Designing a nanobody against a Flavobacteriales M1 aminopeptidase domain protein

The chemical problem at this site was to cover nonpolar side chains while satisfying the charges and backbone polar groups scattered among them, on a surface built from helices, strands and loops. The target was a peptidase M1 membrane alanine aminopeptidase domain-containing protein from Flavobacteriales, possibly a single domain of it, and the binder was a 115-residue nanobody. All structures and outcomes here were computed predictions, not measurements.

Target sequence: MDQYIKGANMIHTIRQVINNDEKFRQILLGMNTDFYHKIVTSKQVEDYISKKAGIDFSLVFDQYLRTTQIPQLEYEQKGNQLKFRWNNTIKNFRMPVKLKSHSTHIAPTQEWQTITLANDKAVEIDDNYYIEVLKK

Starting nanobody: QVQLQESGGGLVQAGGSLRLSCAASGSISGIYFMTWYRQAPGKQREWVATMDSDGITNYASSVEGRFTLSRDNAKNTVYLQMNSLKPEDTAVYYCNLLLGASDYWGQGTQVTVSS

The predicted pose of the binder on its target:
Amino acid sequence: MDQYIKGANMIHTIRQVINNDEKFRQILLGMNTDFYHKIVTSKQVEDYISKKAGIDFSLVFDQYLRTTQIPQLEYEQKGNQLKFRWNNTIKNFRMPVKLKSHSTHIAPTQEWQTITLANDKAVEIDDNYYIEVLKK
Amino acid sequence: QVQLQESGGGLVQAGGSLRLSCAASGSISGIYFMTWYRQAPGKQREWVATMDSDGITNYASSVEGRFTLSRDNAKNTVYLQMNSLKPEDTAVYYCNLLLGASDYWGQGTQVTVSS
């Protein structure tokens, strides 16, 4: 996988989890200012983003930067019942995912969960996450 | 940095009720999920119920109709009202908060339902 494409896709995923584009923009601007003419480690950049976002992205960074695996969201829909889990993740990986079809978020774990949707409209996962989707 | 404080566990006879509380320290905003899990001796941890930041609740089939989530936003606290308790509900109940991608866990509170 191309490192630039993987890095860009990870950053878009972080943007989506932050769910506040002004805050995301300020984080990017702050990095340009605070790291200007400095040699920084990957860990320093990761910590900066997490601190400024107020969200601990350490498991997200570990997943994308320290493994070759892309999280796979496995799901099955029967009417308004949605069953889902993560595959291909590090232990304890957590990340919310938006269902654009229902304008709501889910919080998968590696274990199966079932939720009741507001209606039986076919689920559509928001496209802005660097994940694979496996519909059953 | 968030800390979770669970309370409300105890010993109750079958058919009885308990209310568990999970209080979060600090301000919580944005996308989050407050989840209860439970773990009985010798068994794997199982999902019980989740409330999202929009207040939408979902329940495991084993507790649906008997357990109810609610929240008090002023206190950053989620409650699990457990009615019609059965001996198989006996477990340590853990509160979990997923705030964005930040995953916080409480220490657990014991619920024991005697026959």

Numbering ran sequentially along each chain, not by an antibody scheme. In the starting model, the binder's CDR1 residues I31 and F33 lay against target P96 and H105, while framework W47 and CDR2 N58 met the target strand from Q113 to T116. CDR3 reached target D56, F57, R94 and A107. Each candidate was made by mutating the reference, meaning the best nanobody so far, and was compared with it.

1. With I31P, Y59T and S102N, interaction with the target was predicted to be strongly disfavoured. In the reference, I31 touched target N19, P96 and H105, S102 hydrogen-bonded to the backbone of target D56, and Y59 had no consistent partner. The candidate could not be placed reliably. Proline removes a backbone NH and may have distorted CDR1, but its effect could not be separated from the others.

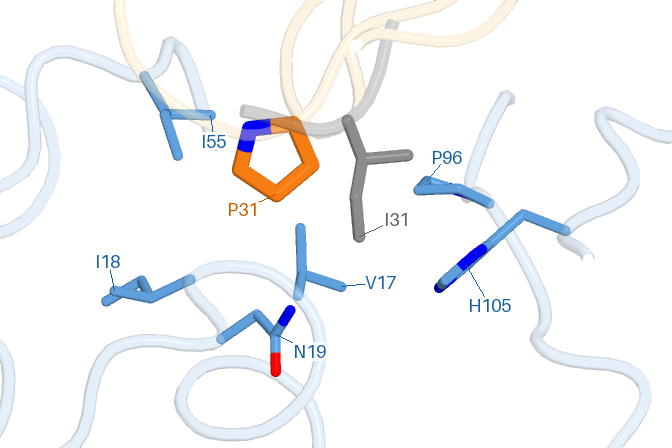
I31P beside target N19, P96 and H105, with the old side chain in gray, the new one in orange and target residues in blue. Dashes in these pictures mark polar contacts in a single prediction; a bond that most other predictions lack is treated as absent in the text.

2. With F33H, I56Q and S102N, predicted binding went down sharply. F33 had covered target P96, H105, I106 and A107, whereas I56 only grazed target T104. No dependable binding mode emerged. A more polar ring may have suited that largely nonpolar patch poorly, although the other two mutations could also have contributed.

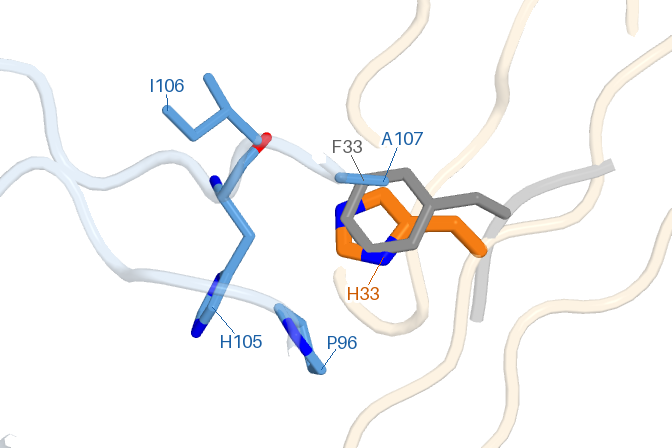
F33H with target P96, H105, I106 and A107.

3. Once F33Y, L98Q and G100Y were introduced, the nanobody became a much weaker binder in the model. L98 had rested against target R94 and A107, and G100 lay at the edge of contact with target V17, I55 and P96. The mutations added polar groups at two packing positions and a large ring where there had been no side chain. Any of these could have been costly, and the new complex was too uncertain to distinguish them.

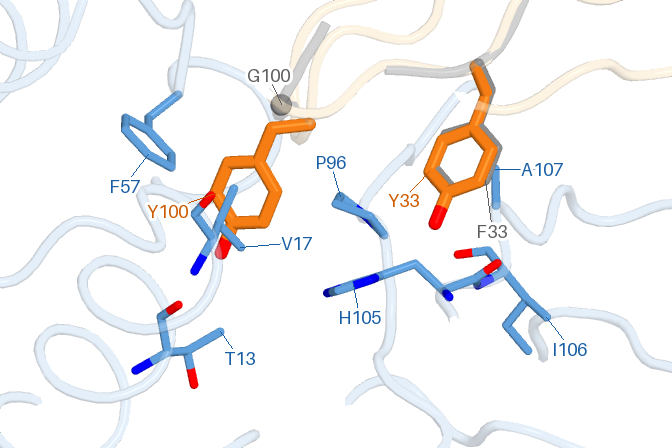
F33Y and G100Y, overlaid on the reference pose, near target V17, F57, P96 and H105.

4. Under D103S alone, the computed interaction was heavily disfavoured. D103 had lain against target R94 and formed a salt bridge with it, and with serine the nanobody found no convincing position. Serine is shorter and uncharged, so this single mutation suggested that the charge pair was an anchor of the interface.

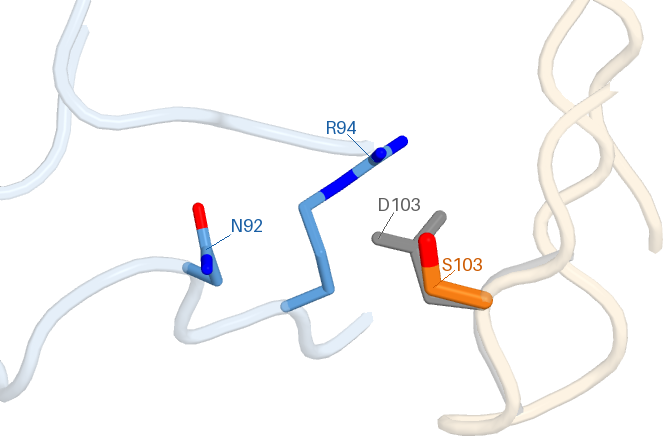
D103S beside target N92 and R94.

5. With F33Y, L98M and G100N, modelled binding fell steeply. Methionine kept position 98 nonpolar but changed the shape offered to target R94 and A107, while tyrosine and asparagine added polar groups near target P96. Without a trustworthy structure or separate tests, the loss could not be assigned to one mutation.

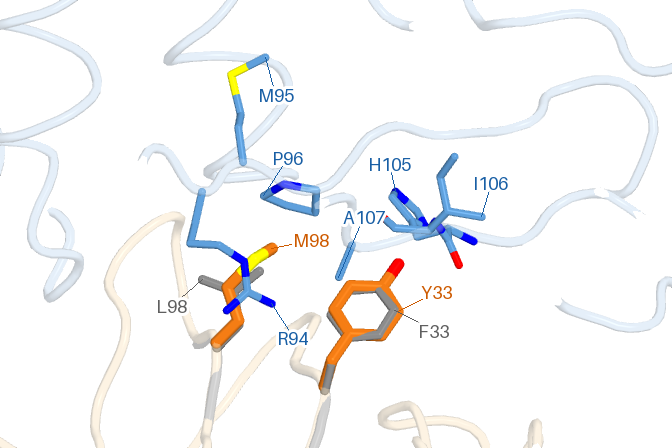
F33Y and L98M, overlaid on the reference pose, with target R94, P96, H105 and A107.

6. Once S102G was introduced, the nanobody was predicted to bind more tightly. Serine had leaned on target D56 and hydrogen-bonded to its backbone, whereas glycine made a main-chain to main-chain hydrogen bond with the same residue. Glycine allows backbone angles that are difficult for other residues, which may have let CDR3 settle against this target loop. The candidate became the reference, and S102G was carried forward.

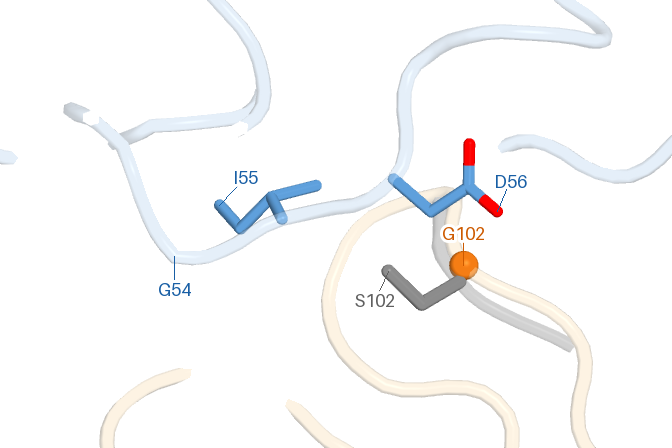
S102G alongside target G54, I55 and D56.

7. Under L98S, association with the target was predicted to be far less favourable. Leucine had supplied a nonpolar surface to target R94 and A107, and the serine variant had no well-defined placement. A small hydroxyl-bearing side chain probably left that space unfilled.

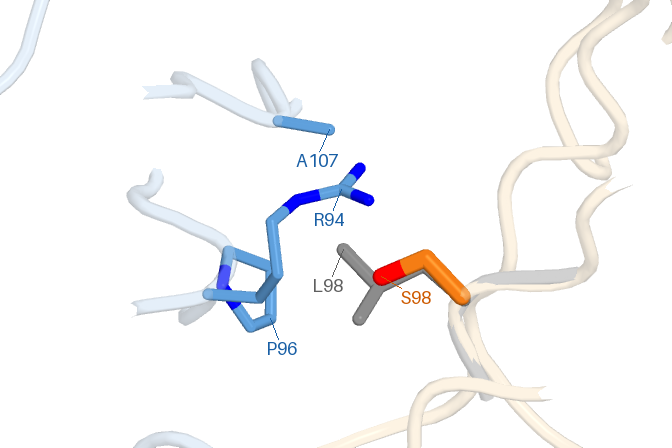
L98S, superimposed on the reference pose, near target R94, P96 and A107.

8. With L98Y, expected binding also dropped greatly. The model offered no reliable arrangement to replace leucine's contacts with target R94 and A107. Tyrosine has ample surface for packing, but its long, flat ring may not have fitted the space that leucine occupied.

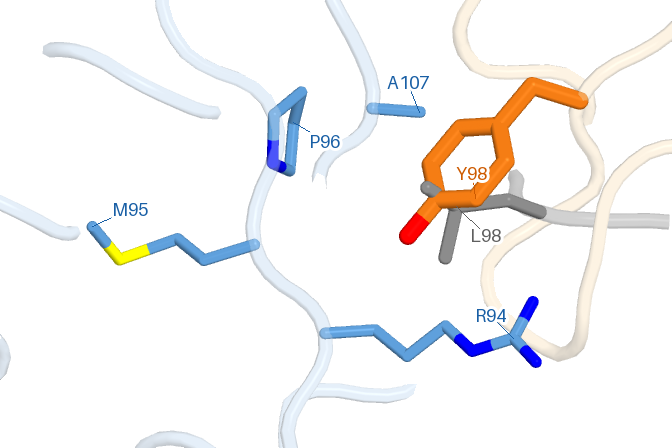
L98Y with target R94, M95, P96 and A107.

9. Once I56F, N58D and G100Y were introduced, the nanobody was computed to be a far weaker binder. N58 had touched target I115 and hydrogen-bonded to the backbone of target T116, while I56 and G100 made only glancing contacts. Aspartate lacks asparagine's side-chain donor, and both new rings demanded room. These were plausible costs, but no credible complex was obtained to show which mattered.

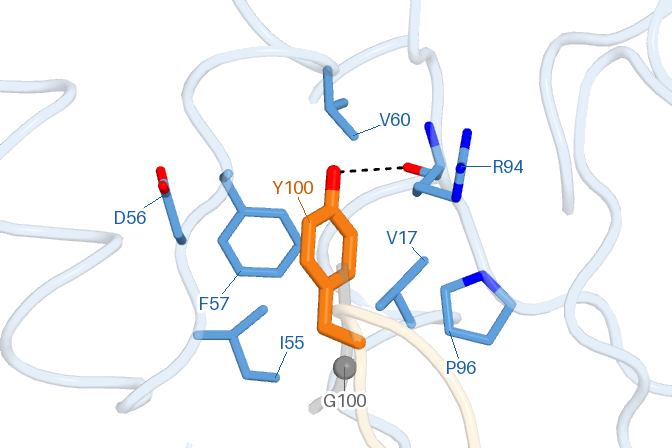
G100Y among target V17, I55, F57 and P96.

10. Under G102R, the predicted interaction was essentially unaffected. In place of glycine's backbone bond, arginine formed a salt bridge with target D56, hydrogen-bonded to target S58 and lay against target D56 and L59. Elsewhere, binder I31 gained contact with target P96, and binder N96 lost its hydrogen bond to target R94. The lost bonds and the cost of ordering and desolvating arginine may have cancelled the gains. The reference kept glycine.

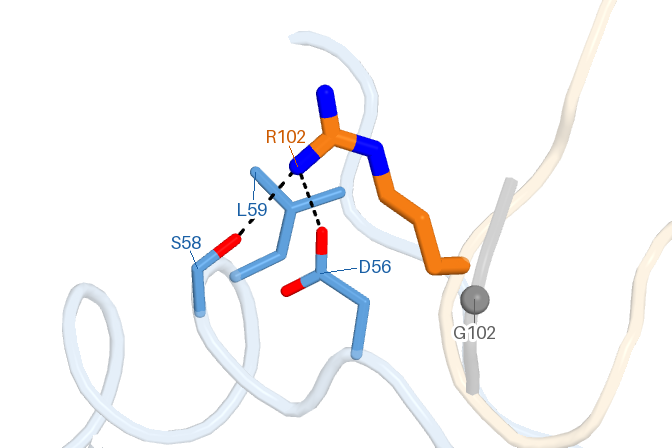
G102R beside target D56, S58 and L59.

11. With A101W, G102Y and Y104H, computed binding went down markedly. A101 had sat against target F57, G102 had bonded to the backbone of target D56, and Y104 had merely brushed that aspartate. The candidate's position on the target was unresolved. Two adjacent aromatic residues may have crowded the loop, although the tolerance of arginine showed that size at position 102 was not enough to explain the loss.

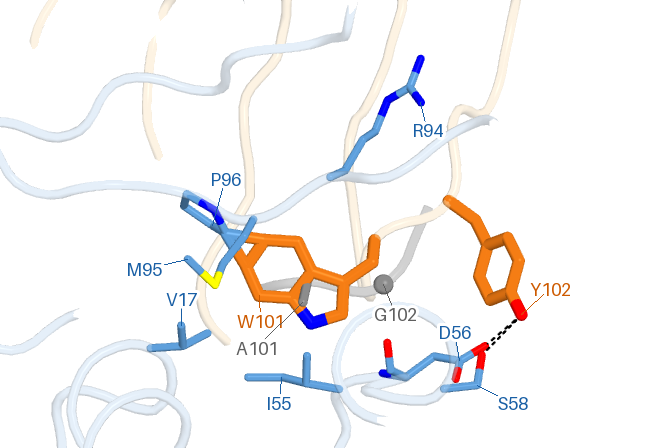
A101W and G102Y near target I55, D56, S58 and R94.

12. Once N58A was introduced, the nanobody became a weaker binder by prediction. Alanine kept no lasting contact with the target, giving up both the packing against target I115 and the hydrogen bond to the backbone of target T116. The loss was clear but smaller than those at binder positions 98 and 103, which suggested a supporting role for N58.

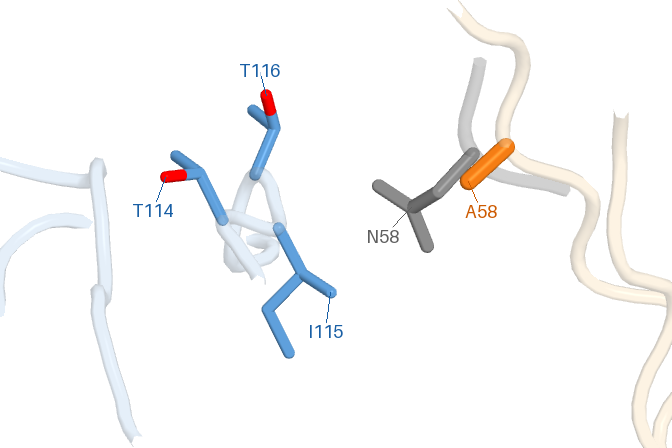
N58A next to target T114, I115 and T116.

13. Under L99S, G100S and Y104N, the modelled interaction was strongly disfavoured. All three original residues had made only marginal contacts, L99 with target G54 and I55, so direct contacts did not explain the result. The candidate lacked a reliable docking geometry, and a change in CDR3 conformation was one possible cause.

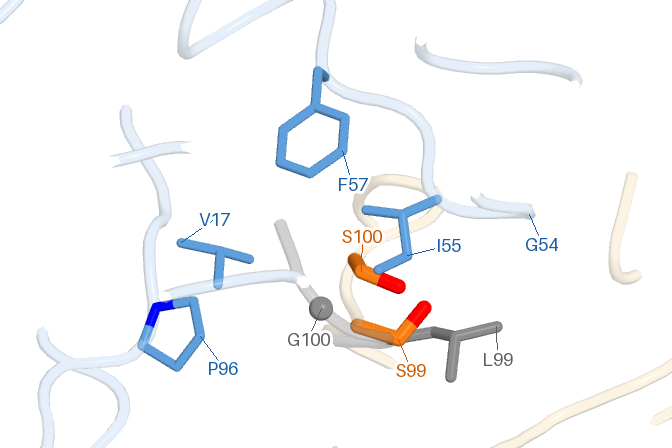
L99S and G100S, overlaid on the reference pose, with target V17, G54, I55 and P96.

14. With N96K, predicted binding fell sharply. Binder N96 had hydrogen-bonded to target R94, and the lysine variant could not be positioned with confidence. That bond had disappeared in candidate 10 without a net penalty, so the likelier problem was placing a longer, positively charged side chain beside an arginine.

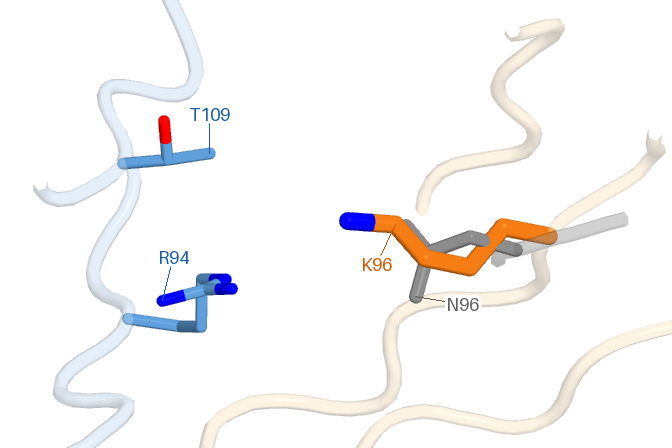
N96K with target R94 and T109.

15. Once L98I was introduced, the nanobody was expected to bind much more weakly. Isoleucine matches leucine in size and hydrophobic character, yet it yielded no dependable fit against target R94 and A107. It branches one carbon closer to the backbone. Together with the serine and tyrosine results, this implied that position 98 depended on leucine's particular shape.

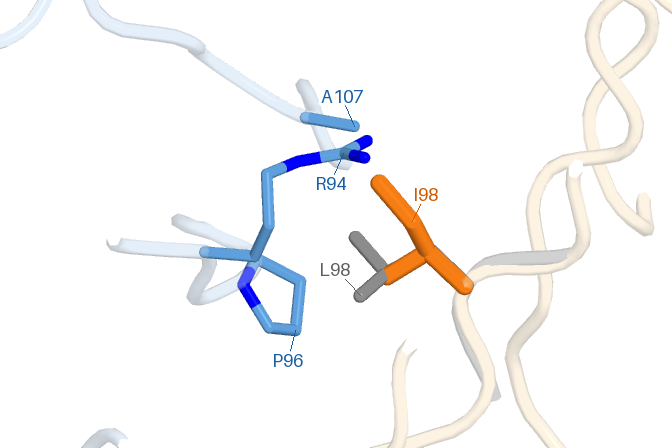
L98I, superimposed on the reference pose, beside target R94, P96 and A107.

16. Under I31T, F33V and L99M, interaction with the target was predicted to be strongly favoured. I31 had touched target N19 and H105, whereas T31 lay against target V17, P96 and H105 and hydrogen-bonded to the V17 backbone through both its main chain and its side chain. V33 kept contact with target H105 and A107 but gave up I106, and M99 packed against target I55, which leucine had only grazed. The nanobody also shifted. Its S29 gained a hydrogen bond to the backbone of target A53, its Y37 gained one to target Q113, and its W47 replaced N58 against target I115, while the bond from binder N96 to target R94 was lost. Smaller CDR1 side chains may have allowed a closer approach, but no mutation was tested alone. All three were carried into the new reference.

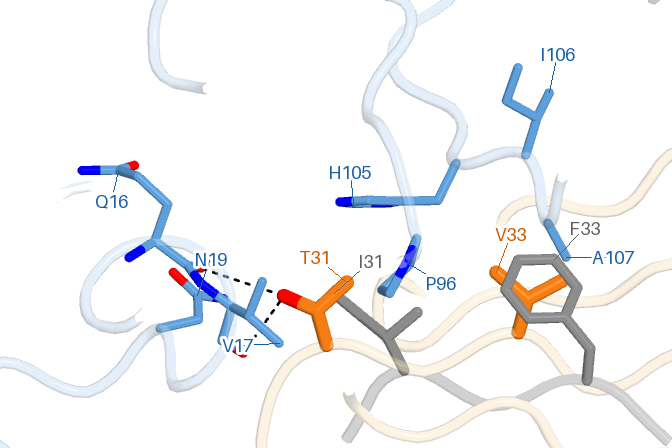
I31T and F33V with target V17, N19, P96, H105 and A107.

17. With S53L, modelled binding went down steeply. Binder S53 had made only faint contact with target H105, so the loss of that contact hardly accounted for the drop. No reliable complex was predicted. Leucine may have been too bulky for this part of CDR2, or may have disturbed the loop's shape.

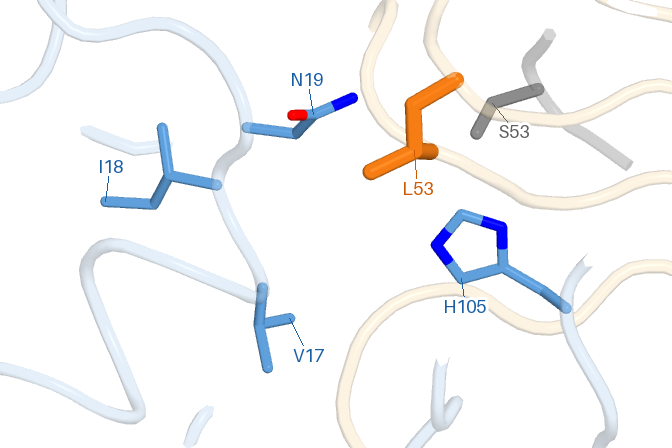
S53L near target V17, I18, N19 and H105.

18. Once V33F, I56N and D103Q were introduced, the nanobody became a far weaker binder in the prediction. F33 regained target I106, but N56 lost the packing that isoleucine had made with target T104. Q103 still touched target R94 and bonded to the backbone of target N92, but could not form the salt bridge. The nanobody moved, restoring the contact of its N58 with target I115 while breaking the hydrogen bonds from its S29 and T31 to target A53 and V17. The result fitted both a need for the charge pair and a benefit from a compact CDR1, without isolating either. The reference was retained.

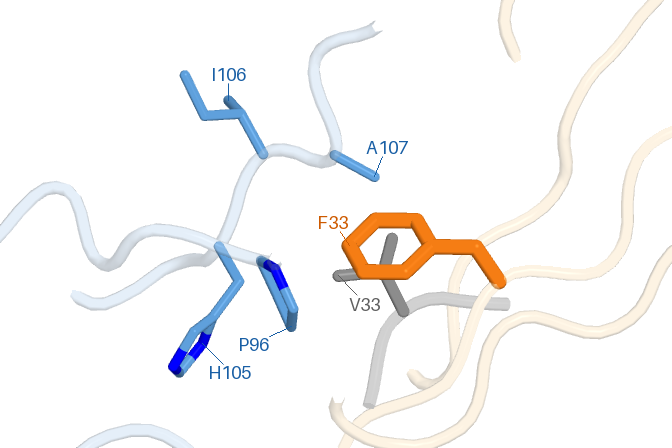
V33F beside target P96, H105, I106 and A107.

The best design overall was candidate 16, which carried I31T, F33V, L99M and S102G and was predicted to bind far better than the starting nanobody, with a confidently modelled interface.

Final nanobody: QVQLQESGGGLVQAGGSLRLSCAASGSISGTYVMTWYRQAPGKQREWVATMDSDGITNYASSVEGRFTLSRDNAKNTVYLQMNSLKPEDTAVYYCNLLMGAGDYWGQGTQVTVSS

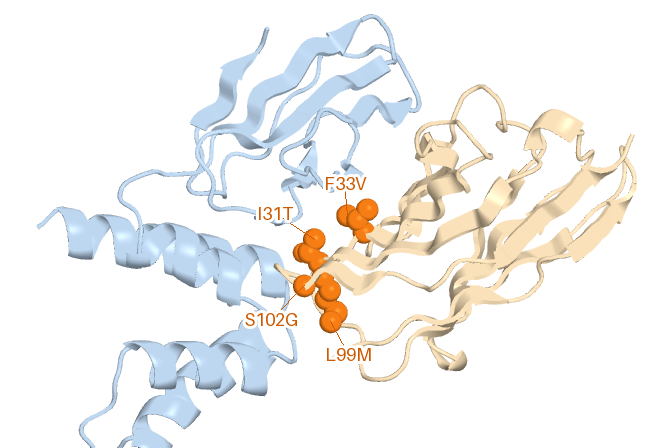
The whole final complex, with the target in pale blue, the binder in pale orange and the side chains that differ from the start as orange spheres.

Taken together, the predictions favoured a binder anchored around target R94 by two CDR3 residues. Aspartate at 103 supplied the opposite charge, and leucine at 98 fitted against target R94, M95, P96 and A107. Nearby, alanine at 101 and glycine at 102 paired their backbones with target D56, and arginine at 102 brought no net gain despite its added contacts.

The predictions also favoured, as a set, a small hydrogen-bonding threonine at 31 facing target V17, a compact valine at 33 against target H105 and A107, and methionine at 99 against target I55. In the final model, CDR2 added hydrogen bonds from D52 to target H105 and from N58 to target T104 and A118, along with nonpolar contact from I56. Framework Y37 and W47 met the target strand from Q113 to T116.

The single changes that the predictions disfavoured were serine, tyrosine or even isoleucine at binder position 98, serine in place of the acid at 103, lysine at 96, leucine at 53 and, less severely, alanine at 58. Every candidate that replaced G100 also fared poorly, though always alongside other mutations, so keeping glycine there was the cautious reading.